Mutating an antibody Fv against a DUF465 domain protein

The target is a bacterial DUF465 domain-containing protein: MEQSATASLKEHLLATNDEYRELARQHQEFEARLSELTSLSYPTEEEILEESLLKKKKLLLKDKMEAIMSRYKRQVVGK

The starting design is an antibody Fv: VH: EVQLQQSGPELVKPGASVKVSCKASGYTFTDYGMYWVKQNHGESLEWIAYIEPKDGITFYNQKFQGKATVTLDKSSSTAFMHLNSLTSEDSAVYYCARDDVNKPFWGQGTLVTVSA VL: QAVVTQESALTTSPGETVTLTCRSSTGAVTRGQFANWVQEKPDHLFSGLIGVTTLRGPGVPARFSGSLTGDKAVLTITGAQTEDEAIYFCALQHVASLVFGGGTKLTVL

Predicted starting complex, target first:
Amino acid sequence: MEQSATASLKEHLLATNDEYRELARQHQEFEARLSELTSLSYPTEEEILEESLLKKKKLLLKDKMEAIMSRYKRQVVGK
Amino acid sequence: EVQLQQSGPELVKPGASVKVSCKASGYTFTDYGMYWVKQNHGESLEWIAYIEPKDGITFYNQKFQGKATVTLDKSSSTAFMHLNSLTSEDSAVYYCARDDVNKPFWGQGTLVTVSA
Amino acid sequence: QAVVTQESALTTSPGETVTLTCRSSTGAVTRGQFANWVQEKPDHLFSGLIGVTTLRGPGVPARFSGSLTGDKAVLTITGAQTEDEAIYFCALQHVASLVFGGGTKLTVL
């Protein structure tokens, strides 16, 4: 029930919040590129660095998405 | 409030070296990478280098390989750029900029003037 | 290496919509190049506007938006204002590398 309510809030933000939607889209693109990089048997030094930087950028995107979610929850719950 | 406060202007002779500092405040220094950028007299911008504060990994524009060396001091939340063997072509304004996914924050710039 | 090309100058009027473009010599601009838009105002005042092609930074007016359209990254100012008169740089990213465009000088008459 709690995960269902969180999933519903996430779907709401995807539909109504432009910033949240763009963060989620970019996060998904980073996930896809990371999946490609982690599948490499013999990555170049550049590919190893790219993987490290994308993991960091993905974390930053996630933190911004969670901040938006938390602000929205406080506005709704506080009423 | 995020601030990147750069060291003051430098007037130096050809062949000298300078070290530009960039002190970060208002955020967790190790959470964001740092770019260094040169603004030429024609106002064009060139990327110089990138440094990741967490592990010190650096990445240089090939044009600046051997010219610039970037370092950092985590305890003071300060990034540094050392420019060696200066010529008049190195006269420019140099910026640090915090890497972010939605808005890089820029320092105020450091004017370096190389004059005989 | 890649060359990033922008309009050298554009003129608009208050209230008009203006579109700035950012092209790459290596082909179509992709989302993986994480286009960034930076505003330079007088006295070398640089302010980030857009990161990762579309994400507006905190405090950036809603009239600024970023997108990919066709082969290029685009900055759109919907309802330009006189304070938007500035130089606008785009930067395209490959890993940690950044390649800046030459900048577009926007005049708002």
């Amino acid at each position: 029930m709690e995960q269902s309510a969180t999933a519903s809030l996430k779907e709401h933000l995807l539909a109504t919040n432009d910033e949240y939607r763009e963060l989620a889209r970019q996060h998904q693109e980073f996930e896809a590129r990371l999946s490609e990089l982690t599948s490499l048997s013999y990555p170049t030094e550049e590919e190893i660095l790219e993987e490290s930087l994308l993991k960091k950028k993905k974390l930053l995107l996630k933190d911004k998405m969670e901040a938006i979610m938390s602000r929205y929850k406080r506005q709704v719950v506080g009423k | 409030e995020v601030q990147l406060q750069q060291s003051g202007p430098e007037l130096v002779k050809p062949g000298a070296s300078v070290k530009v500092s960039c002190k970060a405040s208002g955020y967790t220094f190790t959470d964001y990478g740092m770019y260094w950028v040169k603004q030429n007299h024609g106002e064009s911008l060139e990327w110089i280098a990138y440094i990741e504060p967490k592990d010190g990994i650096t990445f240089y524009n090939q044009k600046f390989q051997g010219k610039a060396t970037v370092t950092l001091d985590k305890s003071s939340s300060t990034a540094f750029m050392h420019l060696n063997s200066l010529t008049s072509e190195d006269s420019a304004v140099y910026y640090c900029a915090r890497d972010d996914v939605n808005k890089p924050f820029w320092g105020q710039g450091t004017l370096v003037t190389v004059s005989a | 290496q890649a060359v990033v090309t922008q309009e050298s100058a554009l003129t608009t009027s208050p209230g008009e919509t203006v579109t700035l473009t950012c092209r790459s010599s290596t082909g179509a601009v992709t989302r993986g190049q994480f286009a960034n838009w930076v505003q330079e105002k007088p006295d070398h005042l640089f302010s980030g506007l857009i990161g990762v092609t579309t994400l507006r930074g905190p405090g950036v007016p809603a009239r600024f938006s970023g997108s990919l359209t066709g082969d290029k990254a685009v900055l759109t100012i919907t309802g330009a204002q006189t304070e938007d008169e500035a130089i606008y740089f785009c930067a395209l990213q490959h890993v940690a590398s950044l390649v800046f465009g030459g900048g577009t000088k926007l005049t708002v008459l």

At the outset, the model cannot place this Fv on the target with confidence. Every structure and outcome here comes from prediction, with nothing measured at the bench. Binder residues are labelled HC (heavy chain) or LC (light chain) and numbered sequentially along each chain.

Design 1. HC E52L in CDR-H2 and HC D99R in CDR-H3 together rank worse than the start. Both remove a negative charge, but neither Fv has a reliable pose, so no contacts can explain the result.

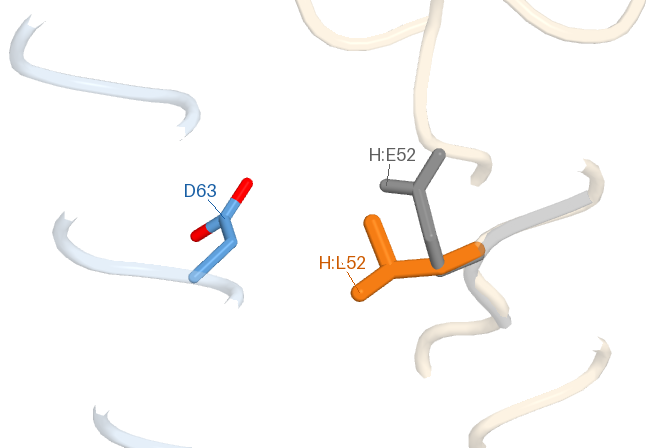
HC E52L near target Asp63, with the old binder laid onto the new pose; in close-ups, old side chains are gray, new ones orange and target residues blue. Only one of the repeated predictions is pictured each time, with dashes for its possible hydrogen bonds; the text follows the consensus of the predictions, so the two can differ.

Design 2. With LC Q93E and LC V95G in CDR-L3, the Fv underperforms the start in silico. One mutation adds a charge and the other removes a hydrophobic side chain. The placement remains uncertain, and so does the cause.

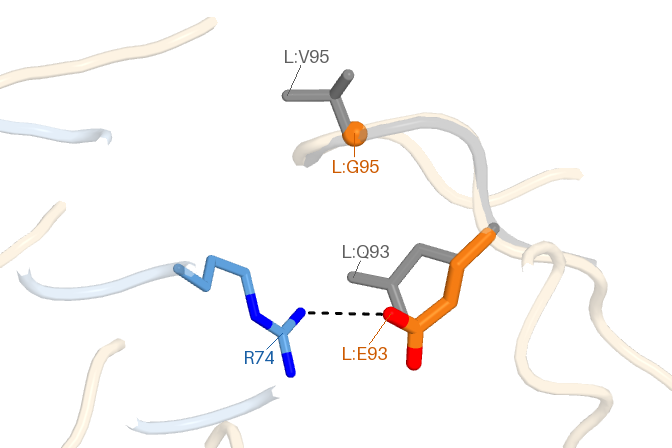
LC V95G and LC Q93E with target Arg74, the old binder laid onto the new pose.

Design 3. HC Y50R in CDR-H2 and LC R31T in CDR-L1 rank far better, and both are carried forward. A credible pose appears, with HC Arg50 grazing target Leu53 and LC Thr31 lightly meeting target Glu29 and Phe30. The small threonine may fit where arginine could not, but such light contacts hardly explain the gain, and neither mutation can take sole credit.

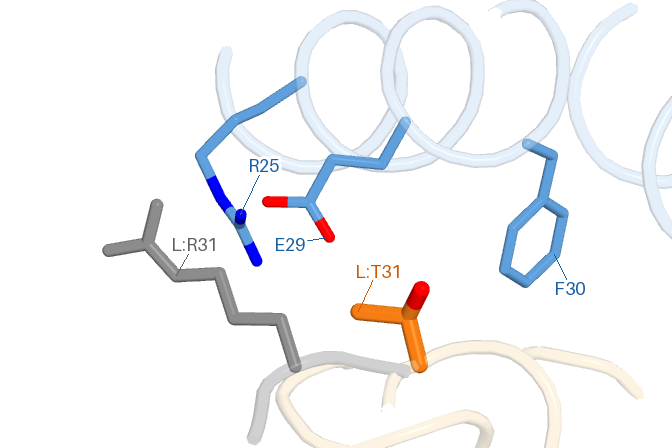
LC R31T with target Arg25, Glu29 and Phe30.

Design 4. HC I57K, HC V101H and LC S97H are predicted to weaken binding relative to design 3. HC Val101 in CDR-H3 lay against target Lys57, Leu60, Leu61 and Lys64. In a different pose, the histidine packs on target Lys56, Leu59, Leu60 and Asp63, hydrogen bonding to the last. HC Lys57, previously a position without steady contact, hydrogen bonds to the backbone of target Thr38, while LC 97 stays unengaged. New hydrogen bonds need not mean a better interface.

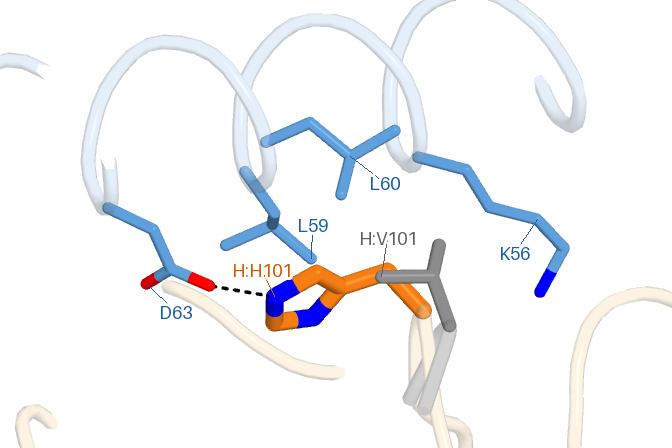
HC V101H with target Lys56, Leu59, Leu60 and Asp63, the old binder laid onto the new pose.

Design 5. Combining LC Q93E with LC S97H gives a far poorer predicted binder than design 3. LC Gln93 packed on target Leu53, LC Ser97 had no steady partner, and the variant has no dependable pose. Placing a charge against leucine is plausibly costly, though the two mutations are not separated.

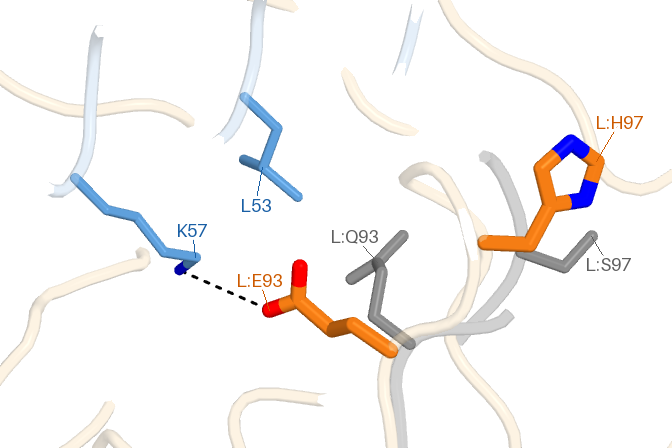
LC Q93E and LC S97H with target Leu53 and Lys57.

Design 6. HC V101H, HC N102E and LC A96V outperform design 3 in silico, making this the best design so far. LC Val96 in CDR-L3 packs on target Glu46 and Leu49, where alanine only brushed the leucine. HC His101 and HC Glu102 touch the target more lightly than their predecessors. As the pose shifts, HC Glu52 gives up a salt bridge with target Lys56 and joins HC Arg50 on target Leu49. Better coverage of that leucine may contribute.

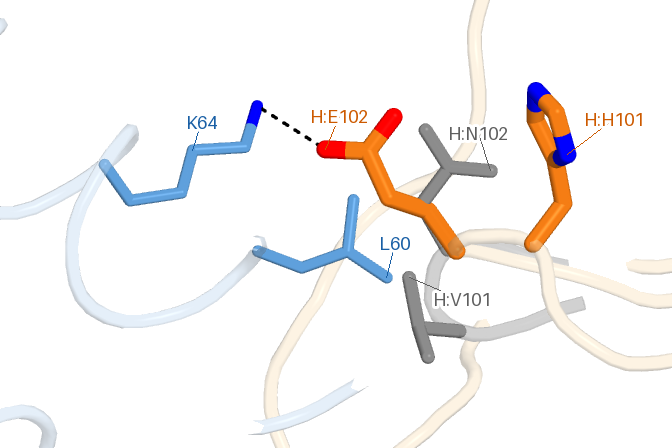
HC V101H and HC N102E with target Leu60 and Lys64, the old binder laid onto the new pose.

Design 7. After HC I57H and LC V52Y, predicted affinity is much lower than for design 6. HC 57 packs on target Glu45 either way. In CDR-L2, LC Tyr52 keeps valine's backbone hydrogen bond to target Gln26 and its contact with target Lys57, but loses target Phe30. LC Phe34 also leaves target Leu53. The ring may be too bulky for this spot.

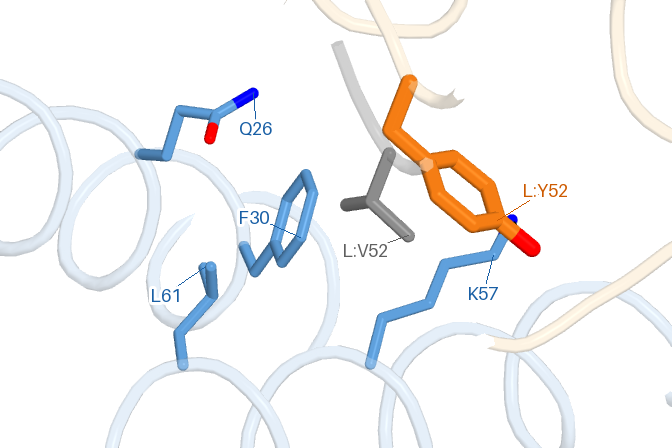
LC V52Y with target Gln26, Phe30, Lys57 and Leu61.

Design 8. HC R50M with LC G32S ranks far worse than design 6. HC Arg50 rested on target Leu49 and LC Gly32 skimmed target Phe30, but the Fv now has no trustworthy placement. Methionine could also pack on leucine, so arginine may offer more than its hydrocarbon stem. Alternatively, polar serine may sit poorly beside the aromatic ring.

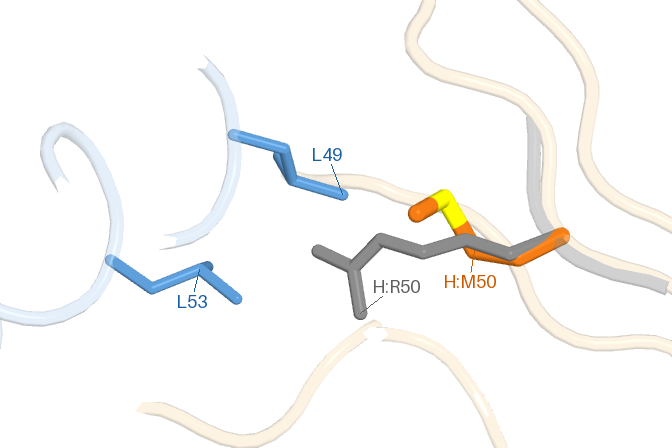
HC R50M with target Leu49 and Leu53, the variant laid onto the earlier design's pose.

Design 9. LC G32L and LC S97H are predicted to strengthen binding over design 6, and both are kept. Where glycine offered almost nothing, LC Leu32 in CDR-L1 packs on target Phe30 and Arg33. A hydrophobic side chain suits both the ring and the arginine's stem. LC His97 makes no steady contact, so leucine is the likelier contributor, although it is not tested alone.

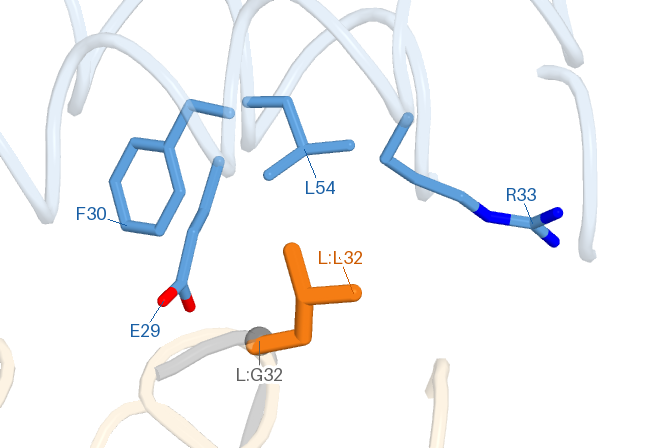
LC G32L with target Glu29, Phe30, Arg33 and Leu54.

Design 10. HC D31S and LC R56Q leave predicted affinity about level with design 9, which remains the best design so far. HC 31 in CDR-H1 hydrogen bonds to target Lys56 through its backbone, which serine does just as aspartate did. LC 56 only skirts target Lys64 in either form. Neither charge appears essential.

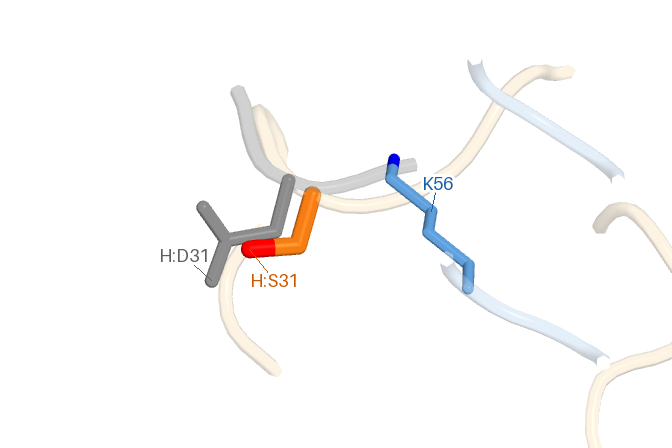
HC D31S with target Lys56.

Design 11. The CDR-L2 mutations LC V52Y and LC L55W underperform design 9 by a wide margin in silico. LC Trp55 keeps leucine's packing on target Leu60, Leu61 and Lys64 and adds a hydrogen bond to target Gln26. LC Tyr52 hydrogen bonds to target Lys57 but loses the Gln26 backbone bond and, again, Phe30. HC Asp100 also loses its salt bridge with target Lys57. Two large rings may crowd this loop.

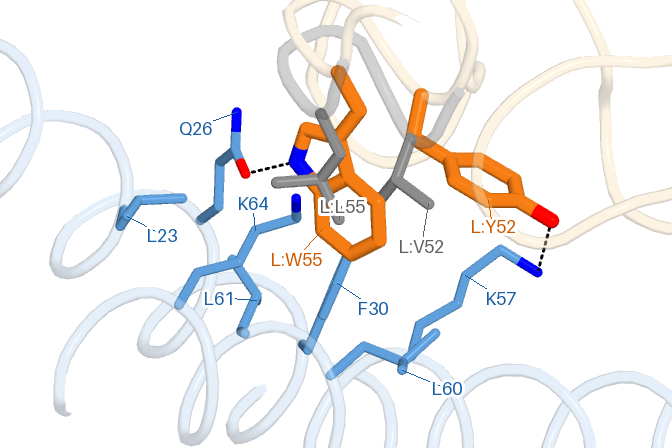
LC L55W and LC V52Y with target Leu23, Gln26, Phe30, Lys57, Leu60, Leu61 and Lys64.

Design 12. HC D99L, HC E102L and LC L32R make a much poorer predicted binder than design 9. HC Asp99 lay lightly on target Leu53 and Lys57, and HC Glu102 formed a salt bridge with target Lys64. Neither leucine holds a steady contact. The pose shifts, and LC Arg32 leaves target Phe30 and Arg33 to pair with target Glu11. Repulsion from Arg33 and the loss of acids facing lysines could both matter.

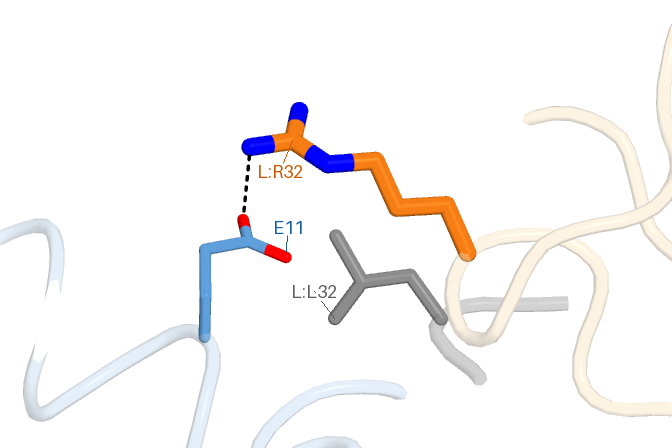
LC L32R with target Glu11, the old binder laid onto the new pose.

Design 13. LC T31R, LC L32G and LC V96A, all returns to starting residues, rank far worse than design 9. Their packing on target Gln26, Glu29, Phe30, Arg33, Glu46 and Leu49 disappears. In a different pose, LC Arg31 hydrogen bonds to target Ser52, LC Gly32 has no steady partner and LC Ala96 grazes target Asp63. Together, the three replaced residues seem to help hold the orientation.

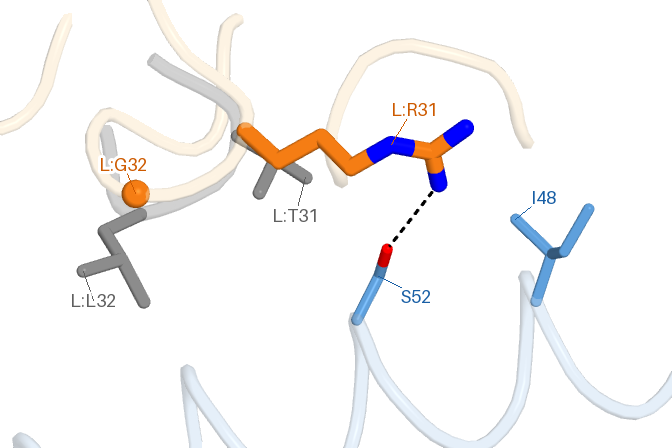
LC T31R and LC L32G with target Ile48 and Ser52, the old binder laid onto the new pose.

Design 14. With LC L32G and LC V95Y, predicted affinity falls far below that of design 9, and no convincing pose remains. Glycine removes the side chain covering target Phe30 and Arg33, while tyrosine enlarges one that packed on target Glu46 and Glu50. Design 6 held a pose with LC Gly32, so crowding by the tyrosine probably contributes.

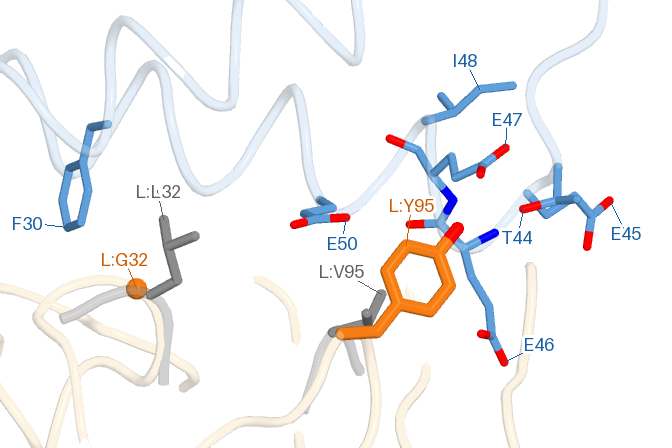
LC L32G and LC V95Y with target Phe30, Thr44, Glu45, Glu46, Glu47, Ile48 and Glu50, the variant laid onto the earlier design's pose.

Design 15. HC E52W and LC L55G are predicted to weaken binding sharply compared with design 9. The pose shifts, and HC Trp52 lies on target Lys56, whereas glutamate lay on target Leu49. LC Gly55 gives up all of leucine's packing on target Leu60, Leu61 and Lys64. Uncovering that hydrophobic patch is a plausible cost, which a new salt bridge from HC Asp55 to target Lys56 does not repay.

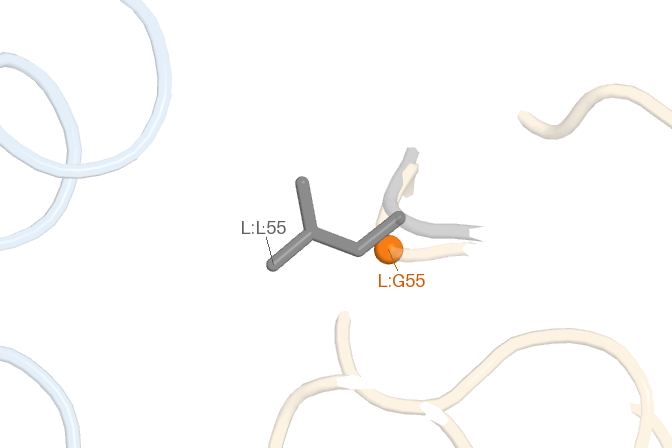
LC L55G, with the old binder laid onto the new pose and no target residue near enough to draw.

Design 16. HC R50K plus LC L32W ranks far worse than design 9. LC Trp32 keeps target Phe30 and Arg33 and also reaches target Glu29 and Leu54. However, HC Lys50 loses arginine's packing on target Leu49 and Leu53, and neighboring HC Glu52 and HC Phe59 lose contacts too. Either lysine cannot stand in for arginine's broad, flat tip, or the tryptophan may lever CDR-H2 away.

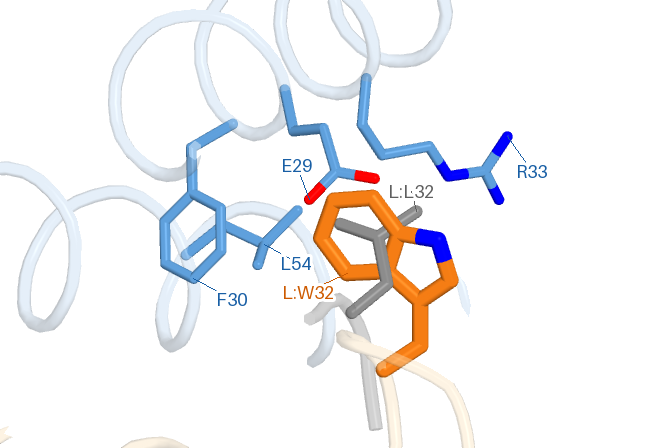
LC L32W with target Glu29, Phe30, Arg33 and Leu54.

Design 17. HC E102D and LC V96A perform about the same as design 9 in silico and are not retained. The shorter aspartate loses the salt bridge with target Lys64, and alanine only brushes target Glu46 and Leu49. LC Val95 now packs on that leucine, perhaps compensating. Neither the bridge nor the bulk of LC Val96 seems indispensable.

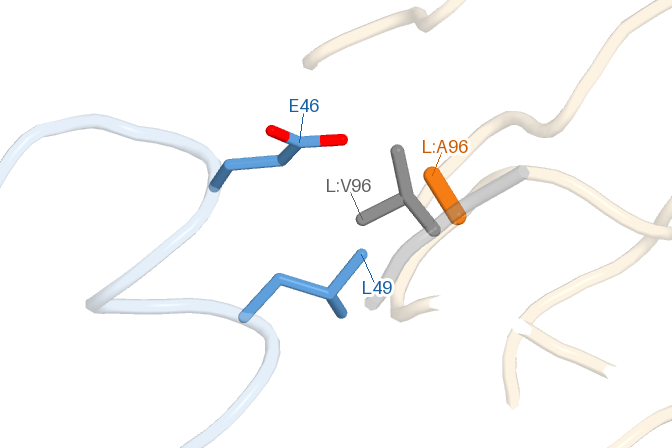
LC V96A with target Glu46 and Leu49.

The best overall is design 9, which ranks far better than the start and has a confidently predicted interface. It carries HC Y50R, HC V101H, HC N102E, LC R31T, LC G32L, LC A96V and LC S97H.

Its sequence is: VH: EVQLQQSGPELVKPGASVKVSCKASGYTFTDYGMYWVKQNHGESLEWIARIEPKDGITFYNQKFQGKATVTLDKSSSTAFMHLNSLTSEDSAVYYCARDDHEKPFWGQGTLVTVSA VL: QAVVTQESALTTSPGETVTLTCRSSTGAVTTLQFANWVQEKPDHLFSGLIGVTTLRGPGVPARFSGSLTGDKAVLTITGAQTEDEAIYFCALQHVVHLVFGGGTKLTVL

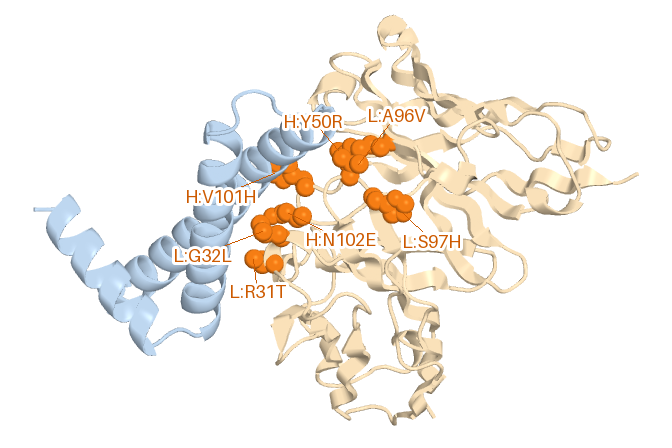
The final complex, with the target pale blue, the binder pale orange and side chains that differ from the start as orange spheres.

The predictions favor a binder that covers the hydrophobic residues on the target's helices with medium-sized side chains. LC Leu32, LC Phe34 and LC Val52 surround target Phe30, with a small LC Thr31 beside Gln26 and Glu29. LC Leu55 covers target Leu60 and Leu61. HC Arg50 lies on target Leu49 and Leu53, while HC Glu52, HC Phe59, LC Val95 and LC Val96 fill out the stretch from Glu45 to Glu50. Acidic CDR-H3 residues complement the target's lysines, notably HC Asp100 at Lys57. There appears to be latitude at HC 31 and LC 56, and for shorter side chains at HC 102 and LC 96.

Since mutations always come in groups, the cautions are inferences. The predictions argue against tyrosine at LC 52 or LC 95, glycine at LC 32 or LC 55, arginine at LC 31 or LC 32, glutamate at LC 93, replacing HC Arg50 and stripping acids from CDR-H3. They favor keeping the packing across this whole face over gaining an isolated hydrogen bond or salt bridge.